# Designing an antibody Fv against HypC/HupF

The target is the bacterial hydrogenase assembly chaperone HypC/HupF: MCIAVPMKIVELNYPMAICEAKGVRREVNLMLLDESNVKVGDYVVVHVGTAIEVIREEEAKKIWELYEEIEALLEEG

The starting antibody Fv, numbered sequentially along each chain, is: VH: QITLKESGPTLVKPTQTLTLTCTVSGFSLTSYDVNWIRQPPGKALEWLGVIHSIGGTIYNAAFMSRLTITKDNSKNQVVLTMNNMDPVDTATYYCARASDKILSLYFAYWGQGTLVTVSS VL: DIQMTQSPSSLSASVGDRVTITCKASQDISGGVAWYQQKPGKAPKLLIYDADNLETGVPDRFSGSGYGTDFTFTISSLQPEDIATYFCQQDFSVFLTFGQGTKLEIK

Predicted starting complex, target first:
């Protein structure tokens, strides 16, 4: 999907990170975020390999619940 | 049904500019990214770049000085422009779209490809 | 850039044989590997994504495994229509790279 999705930071070497969502890991650029505002365990919204915002875990979970429903519907057929 | 089709010249002279058009059907360019990939004869695929649904671009560093990808959402067209062509740029050029899986950067949908030959 | 090195570069096998192709990444890419089949004159066809997931409509004789740097693609029982070149691709980085391919022939 070509949308912004929440991912958890699992490794950090600012400005680069490895982020994870739904068992998938990706290299993510954190240059748009303040180094002081990011740490391992934080959730970020990722678009095009770049994190654009830090969000709360609760918000990330709600967004993923919605996206999983959409993804399942798109894969049927 | 999802389709992509590349069109443009099949023969280009060294130093000229290549322009290829990818025409898509069955999905909206406002919802999906389109990638360009090429394959020199008998060689590995090379990813050239992507134009995102919201209009941003990312290019392979080896090509970024001479590569531009643009689109017209209403015409379902994505355009590859590559300047200063050289015989080593002879390849089959593909446009491709990723699968519907969230986070996917692998390509479930490919155009048929168009061979571009660069020679005097 | 992340390099993907395939082996072997070519392979000859009999119908019914088990075929194994490997891909090695130049760095840890977790499970970020896809596998493609390409027949002469045709675009690649996606077979496996995220290292071990079968794409819809792909026969289950095809499978993949691996994590980190070493990845394996397997055809459990080779069929005549499986003559093709097979490629791996990493999608861990947005700067996508492909293996050089393995040409598979039937002897």
């Amino acid at each position: 999907m070509c949308i912004a999705v929440p991912m958890k930071i699992v490794e950090l070497n600012y400005p680069m990170a490895i982020c994870e969502a739904k068992g998938v890991r990706r290299e993510v650029n954190l240059m748009l975020l303040d180094e002081s505002n990011v740490k391992v365990g934080d959730y970020v919204v990722v678009h095009v390999g770049t994190a654009i915002e830090v969000i709360r875990e609760e918000e990330a979970k709600k967004i993923w619940e919605l996206y999983e429903e959409i993804e399942a519907l798109l894969e049927e057929g | 049904q999802i389709t992509l089709k590349e069109s443009g010249p099949t023969l280009v002279k060294p130093t000229q500019t290549l322009t290829l058009t990818c025409t898509v059907s069955g999905f909206s360019l406002t919802s999906y990214d389109v990638n360009w990939i090429r394959q020199p004869p008998g060689k590995a695929l090379e990813w050239l770049g992507v134009i995102h649904s919201i209009g941003g671009t990312i290019y392979n560093a080896a090509f970024m000085s001479r590569l531009t990808i643009t689109k017209d959402n209403s015409k379902n067209q994505v355009v590859l422009t590559m300047n200063n062509m050289d015989p080593v740029d002879t390849a089959t050029y593909y446009c491709a779209r990723a699968s519907d899986k969230i986070l996917s950067l692998y390509f479930a949908y490919w155009g048929q490809g168009t061979l571009v030959t660069v020679s005097s | 850039d992340i390099q993907m090195t395939q082996s072997p570069s070519s392979l000859s096998a009999s119908v019914g044989d088990r075929v194994t192709i490997t891909c090695k990444a130049s760095q840890d890419i977790s499970g970020g590997v896809a596998w493609y089949q390409q027949k002469p004159g045709k675009a690649p066809k996606l077979l496996i994504y995220d290292a071990d997931n079968l794409e819809t409509g792909v026969p289950d004789r095809f499978s993949g495994s691996g994590y980190g740097t070493d990845f394996t693609f397997t055809i459990s029982s080779l069929q005549p229509e499986d003559i093709a070149t097979y490629f791996c691709q990493q999608d861990f980085s947005v700067f996508l790279t492909f293996g050089q391919g393995t040409k598979l022939e039937i002897k």

Every structure and outcome here is a computed prediction, untested by experiment.

## Around the target's Glu75 and Arg26

Is heavy-chain K101R something I'd regret ordering? Not really; predicted binding is about the same. Lys101 makes a salt bridge with target Glu75 and a backbone hydrogen bond with Met1, while arginine only grazes Met1 and Glu71. The contacts don't explain why that loss costs so little. The starting design remains the baseline, the best design so far.

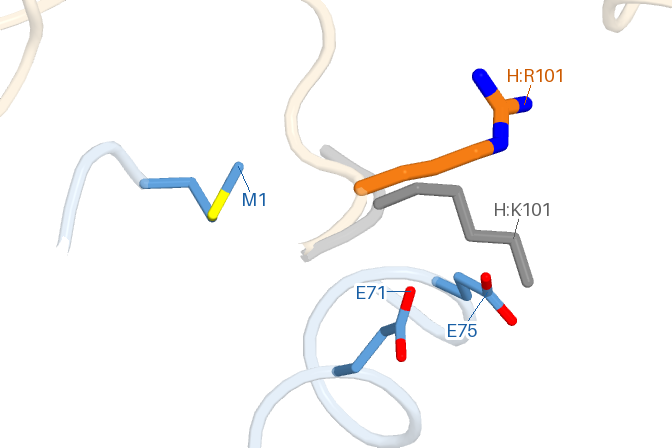
Heavy-chain K101R near target Met1, Glu71 and Glu75, with the old side chain gray, the new one orange and target residues blue. Here and below, any dashes link polar atoms that lie close in one sampled model; only those that persist from model to model count as bonds in the text.

Light-chain D91K: keep or toss? Toss; predicted binding worsens. Asp91 holds target Arg26 through a salt bridge and a backbone hydrogen bond, and the lysine variant has no reliable pose. Putting a positive charge beside arginine probably turns attraction into repulsion.

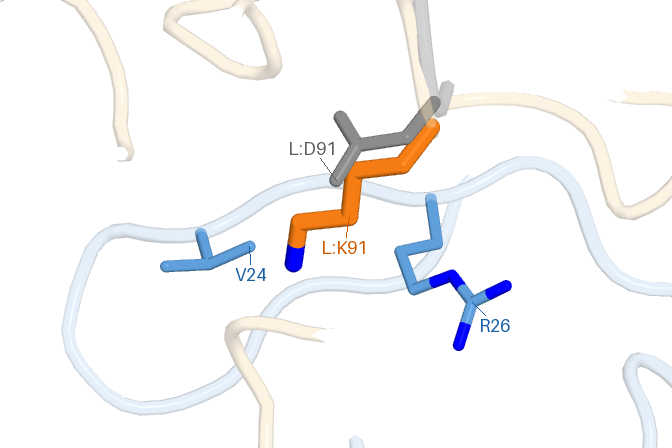
Light-chain D91K beside target Val24 and Arg26.

Before I put light-chain G31N on the order sheet, does it hurt binding? No, it is predicted to help. Glycine has no lasting contact with the target, whereas asparagine hydrogen-bonds to Arg26. That bond seems to outweigh the packing lost between heavy-chain Ile102 and target Glu71. Asn31 joins the baseline.

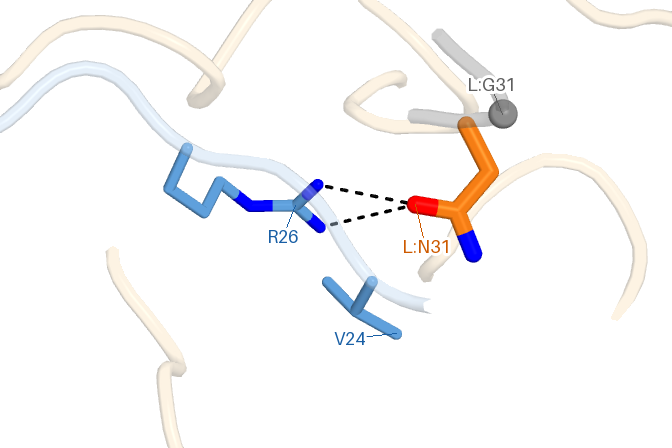
Light-chain G31N beside target Val24 and Arg26.

## The target's N-terminus and the strand around Glu27

How do heavy-chain S31F and light-chain I29N together alter the interaction? They leave its predicted strength about the same. Heavy-chain Ser31 skims target Met1 and Cys2, and phenylalanine gains a backbone hydrogen bond with Cys2. Light-chain residue 29 only brushes target Arg26 either way. The added bond brings no evident net benefit, so neither substitution is kept.

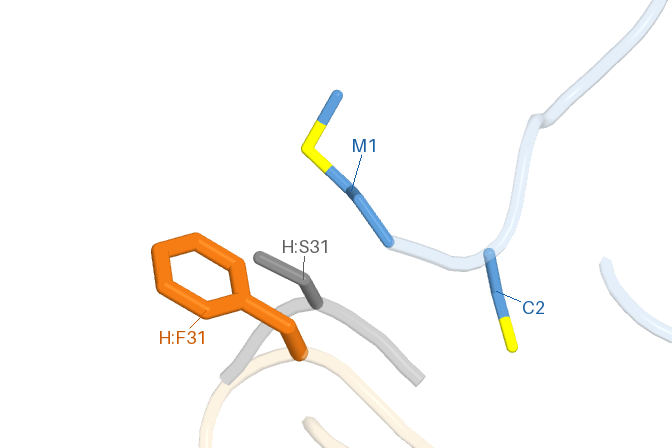
Heavy-chain S31F near target Met1 and Cys2.

Would I regret ordering light-chain F92P? Probably; predicted binding gets far worse. Phe92 lies against target Ile18, Arg25, Arg26 and Glu27, and its backbone hydrogen-bonds to that of Glu27. The proline variant cannot be placed with confidence. Proline removes the broad aromatic surface and constrains the backbone, and either could matter. Phe92 stays.

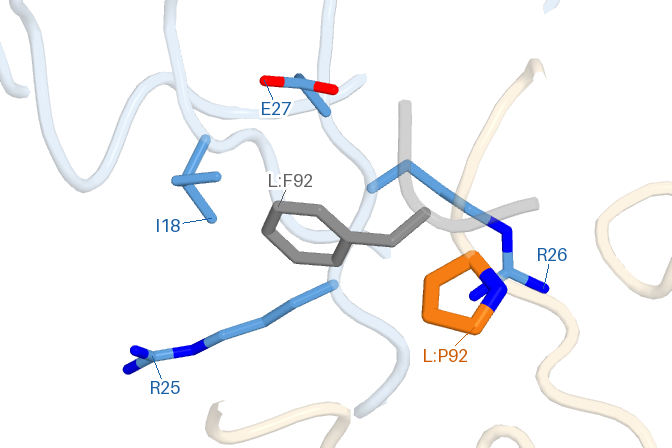
Light-chain F92P with target Ile18, Arg25, Arg26 and Glu27.

Heavy-chain S53G with light-chain F92R: keep or toss? Toss; modelled binding is far worse, and the pose is uncertain. Heavy-chain Ser53 has only glancing contact with target Cys2 and His47, so suspicion falls on replacing the well-packed phenylalanine with a positive charge near target Arg25 and Arg26. The trial cannot separate the two substitutions, though.

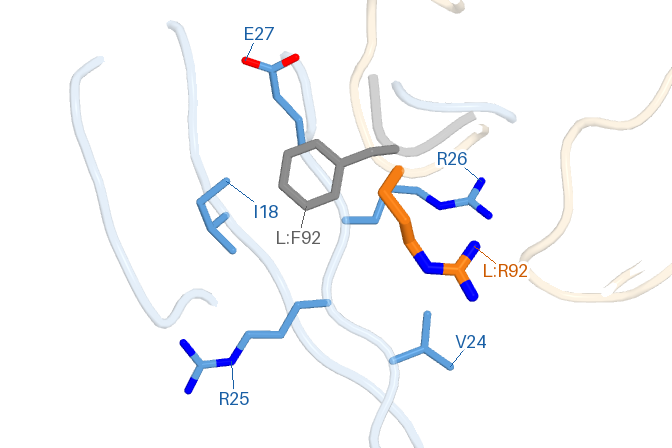
Light-chain F92R with target Ile18 and Val24 through Glu27.

Before I order heavy-chain S31P, does it hurt binding? No, it is predicted to be essentially neutral. Proline, like serine, only skims target Met1 and Cys2, which suggests a tolerant position at the rim of the interface. The baseline is unchanged.

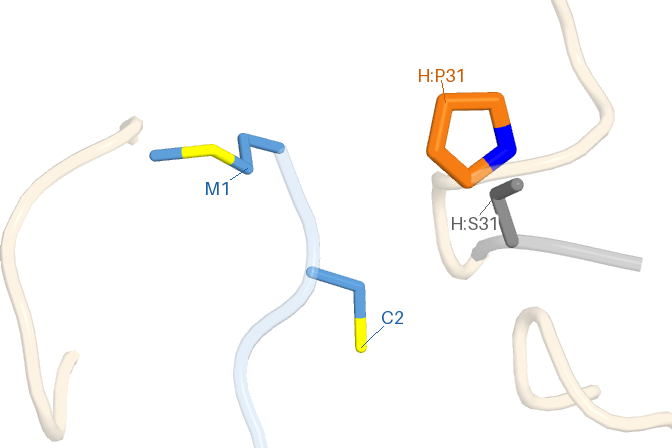
Heavy-chain S31P near target Met1 and Cys2.

What do heavy-chain S31K and S104Q, with light-chain N31K, do to the interaction? They are predicted to weaken it. Light-chain Lys31 loses asparagine's hydrogen bond to target Arg26 and finds no steady replacement. Heavy-chain residue 31 remains marginal, and residue 104 goes from no stable contact to grazing Arg26. Heavy-chain Leu103 gains packing with target Ala21 and a backbone hydrogen bond to Arg26. The lost asparagine bond is a plausible but unisolated cause, and all three substitutions are dropped.

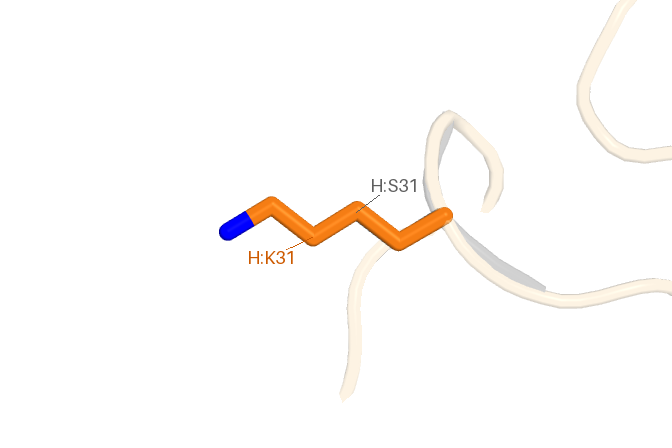
Heavy-chain S31K, with the old binder laid onto the new pose and no target residue close enough to draw.

Is light-chain F92Q plus S93D a pair I'd regret ordering? Probably; computed binding is far worse, with no dependable pose. Glutamine gives up the aromatic ring, and aspartate puts a negative charge where serine hydrogen-bonds to target Glu27. Either could hurt, although every variant lacking Phe92 fares badly. The baseline stands.

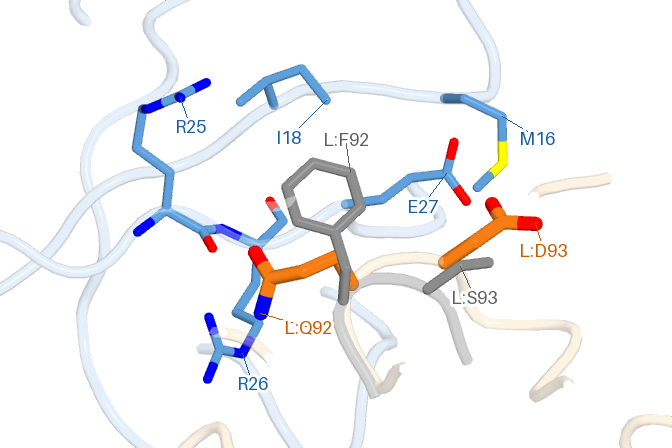
Light-chain F92Q and S93D laid onto the earlier design's pose, with target Met16, Ile18, Arg25, Arg26 and Glu27.

## Around the target's His47, Glu11 and helical surface

Heavy-chain H52D with light-chain S30Y: keep or toss? Keep; predicted binding improves. Heavy-chain His52 rests against target His47 and Val48, while aspartate keeps the His47 packing and adds a hydrogen bond to it. Light-chain Ser30 packs only against target Arg25, but the longer tyrosine also covers Ile18 and hydrogen-bonds to Glu11.

Elsewhere, heavy-chain Asp33 gains packing with target Cys2, and the heavy-chain backbone at Ser99 and Ile102 bonds to target Met1 and Glu71, respectively. Light-chain Asn31 loses its Arg26 bond. Both substitutions enter the baseline, and neither can claim the gain alone.

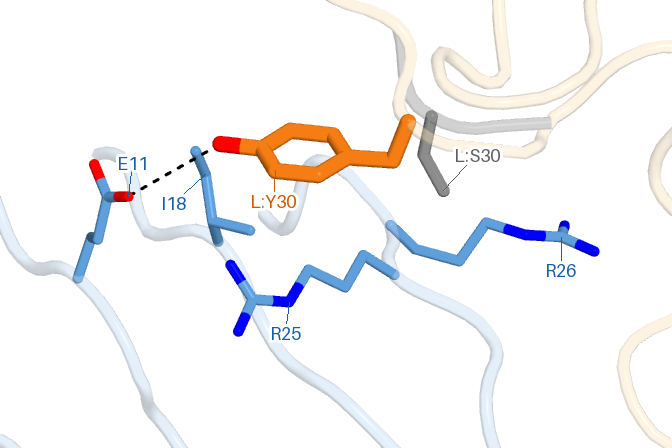
Light-chain S30Y with target Glu11, Ile18, Arg25 and Arg26.

How do heavy-chain S31Y, D100V and I102K change the interaction? Its predicted strength falls. Ile102 nestles among target Ile3, Val5, Trp64, Tyr67 and Glu71, whereas lysine holds no steady contact, probably because a charge suits this largely hydrophobic patch poorly. Val100 trades aspartate's packing against target Leu74 for a slight touch on Glu71, while Tyr31 gains packing with target Met1. The recently gained contacts of heavy-chain Asp33 and Ser99 also vanish. I102K is the likeliest culprit, though untested alone, and nothing carries forward.

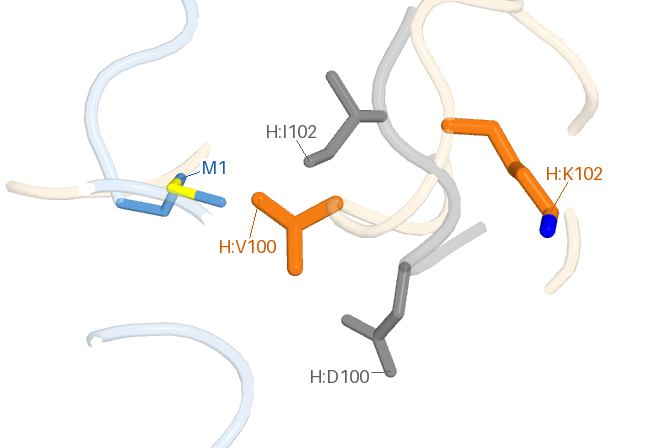
Heavy-chain I102K and D100V near target Met1, with the old binder laid onto the new pose.

## Around the target's Cys2, Val48 and Glu27

Before I add heavy-chain I58M, A98W and S104D to the order, do they hurt binding? No, together they are predicted to help. Ala98 scarcely reaches target Met1, while the much larger tryptophan packs against Cys2. Residue 58 sits against target Val48 either way, and residue 104 still only brushes Met1 and Arg26.

Heavy-chain Leu103 gains packing with target Lys22, as does light-chain Val94 with target Gly49, while light-chain Ser93 loses its Glu27 bond. Fuller packing may explain the gain, but the credit belongs to the set, which joins the baseline.

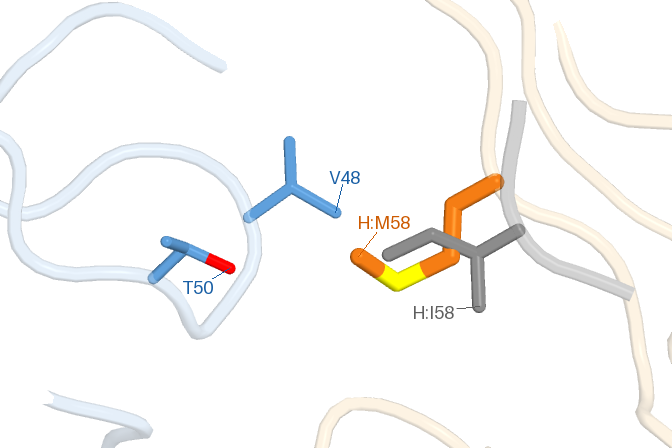
Heavy-chain I58M beside target Val48 and Thr50.

Would I regret ordering light-chain S93A? Probably; predicted binding gets worse. In this baseline serine only grazes target Glu27, as does alanine, so the local contacts don't explain the result. Heavy-chain Ile102 does lose its packing against target Trp64, which may point to an indirect effect. Ser93 stays.

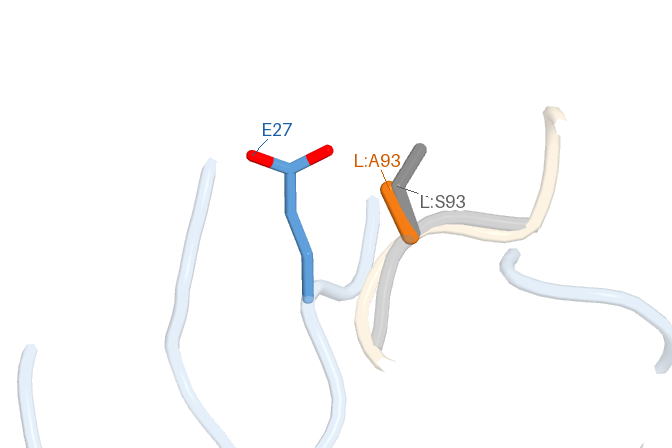
Light-chain S93A beside target Glu27.

Heavy-chain D33Y: keep or toss? Keep; modelled binding improves. Aspartate now makes only faint contact with target Cys2, His47 and Val48. Tyrosine packs against them all and hydrogen-bonds to His47 and the Cys2 backbone, while heavy-chain Asp52 gives up its own His47 bond. A large ring with a polar tip seems well suited to bridging these target loops. Tyr33 enters the baseline.

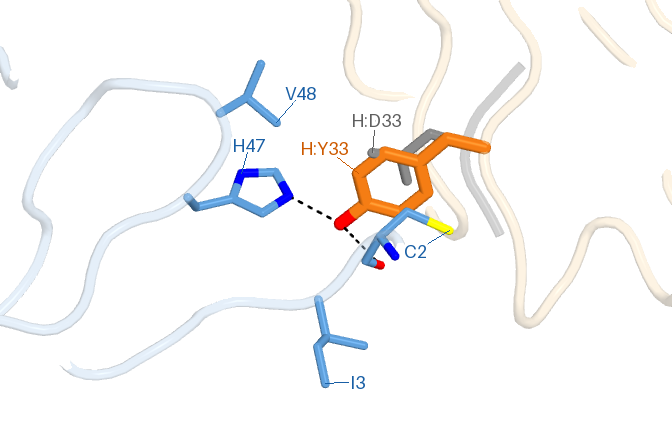
Heavy-chain D33Y with target Cys2, Ile3, His47 and Val48.

How do the heavy-chain reversions Y33D and D104S alter the interaction? They are predicted to diminish it. Aspartate loses tyrosine's packing and hydrogen bonds, merely brushing target Cys2 and Val48. Ser104 bonds to the backbone of target Met1, which Asp104 only skims. Bonds return between heavy-chain Asp52 and target His47 and between light-chain Ser93 and target Glu27, while heavy-chain Leu103 loses its Lys22 contact. Given the result for D33Y alone, losing tyrosine probably drives the decline. The baseline is retained.

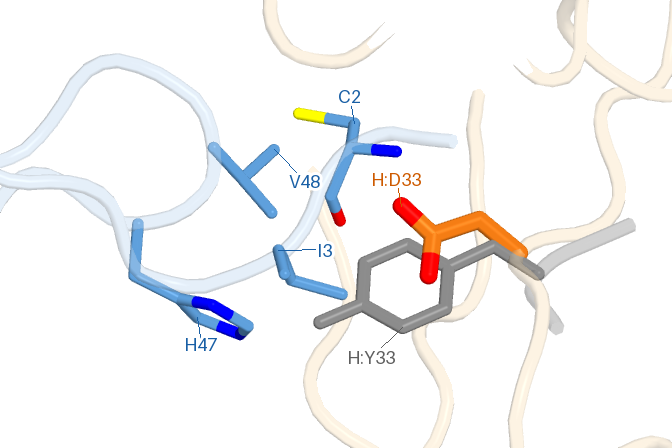
Heavy-chain Y33D with target Cys2, Ile3, His47 and Val48.

## The whole interface

The best design carries heavy-chain D33Y, H52D, I58M, A98W and S104D with light-chain S30Y and G31N. Its interface is confidently modelled, and it is predicted to bind far better than the start.

Its sequence is: VH: QITLKESGPTLVKPTQTLTLTCTVSGFSLTSYYVNWIRQPPGKALEWLGVIDSIGGTMYNAAFMSRLTITKDNSKNQVVLTMNNMDPVDTATYYCARWSDKILDLYFAYWGQGTLVTVSS VL: DIQMTQSPSSLSASVGDRVTITCKASQDIYNGVAWYQQKPGKAPKLLIYDADNLETGVPDRFSGSGYGTDFTFTISSLQPEDIATYFCQQDFSVFLTFGQGTKLEIK

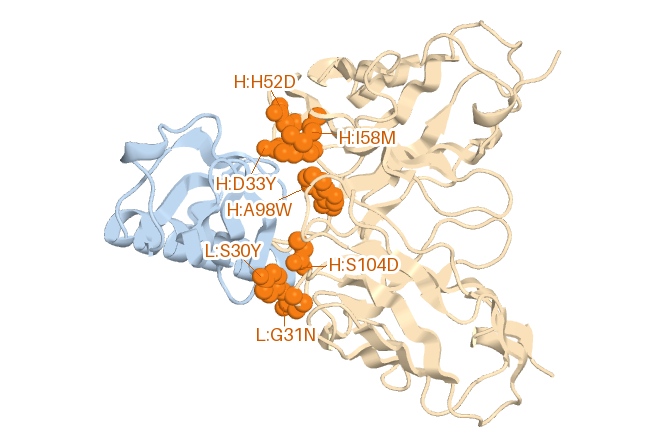
The final complex, with the target pale blue, the binder pale orange and side chains that differ from the start as orange spheres.

The predictions favor hydrophobic side chains at heavy-chain 102 and 103, where isoleucine and leucine cover the patch around target Val5 and Trp64. Along the target's Arg25 to Glu27 strand, they favor an acidic light-chain Asp91 and an aromatic Phe92. Nearby, they favor a small polar light-chain Ser93 and an amide at light-chain Asn31, which ends up bonded to the backbone of target Gly23.

Between target Cys2 and His47, heavy-chain Tyr33 has the clearest support, supplying both bulk and hydrogen bonds. Heavy-chain Asp52 and Trp98 also engage this region, and light-chain Tyr30 reaches target Glu11, but their support comes only from combined substitutions. Heavy-chain position 31 looks tolerant.

The predictions argue against replacing light-chain Phe92, placing a positive charge at light-chain 91 or trimming light-chain Ser93 to alanine. With less certainty, they also discourage lysine at light-chain 31 or heavy-chain 102.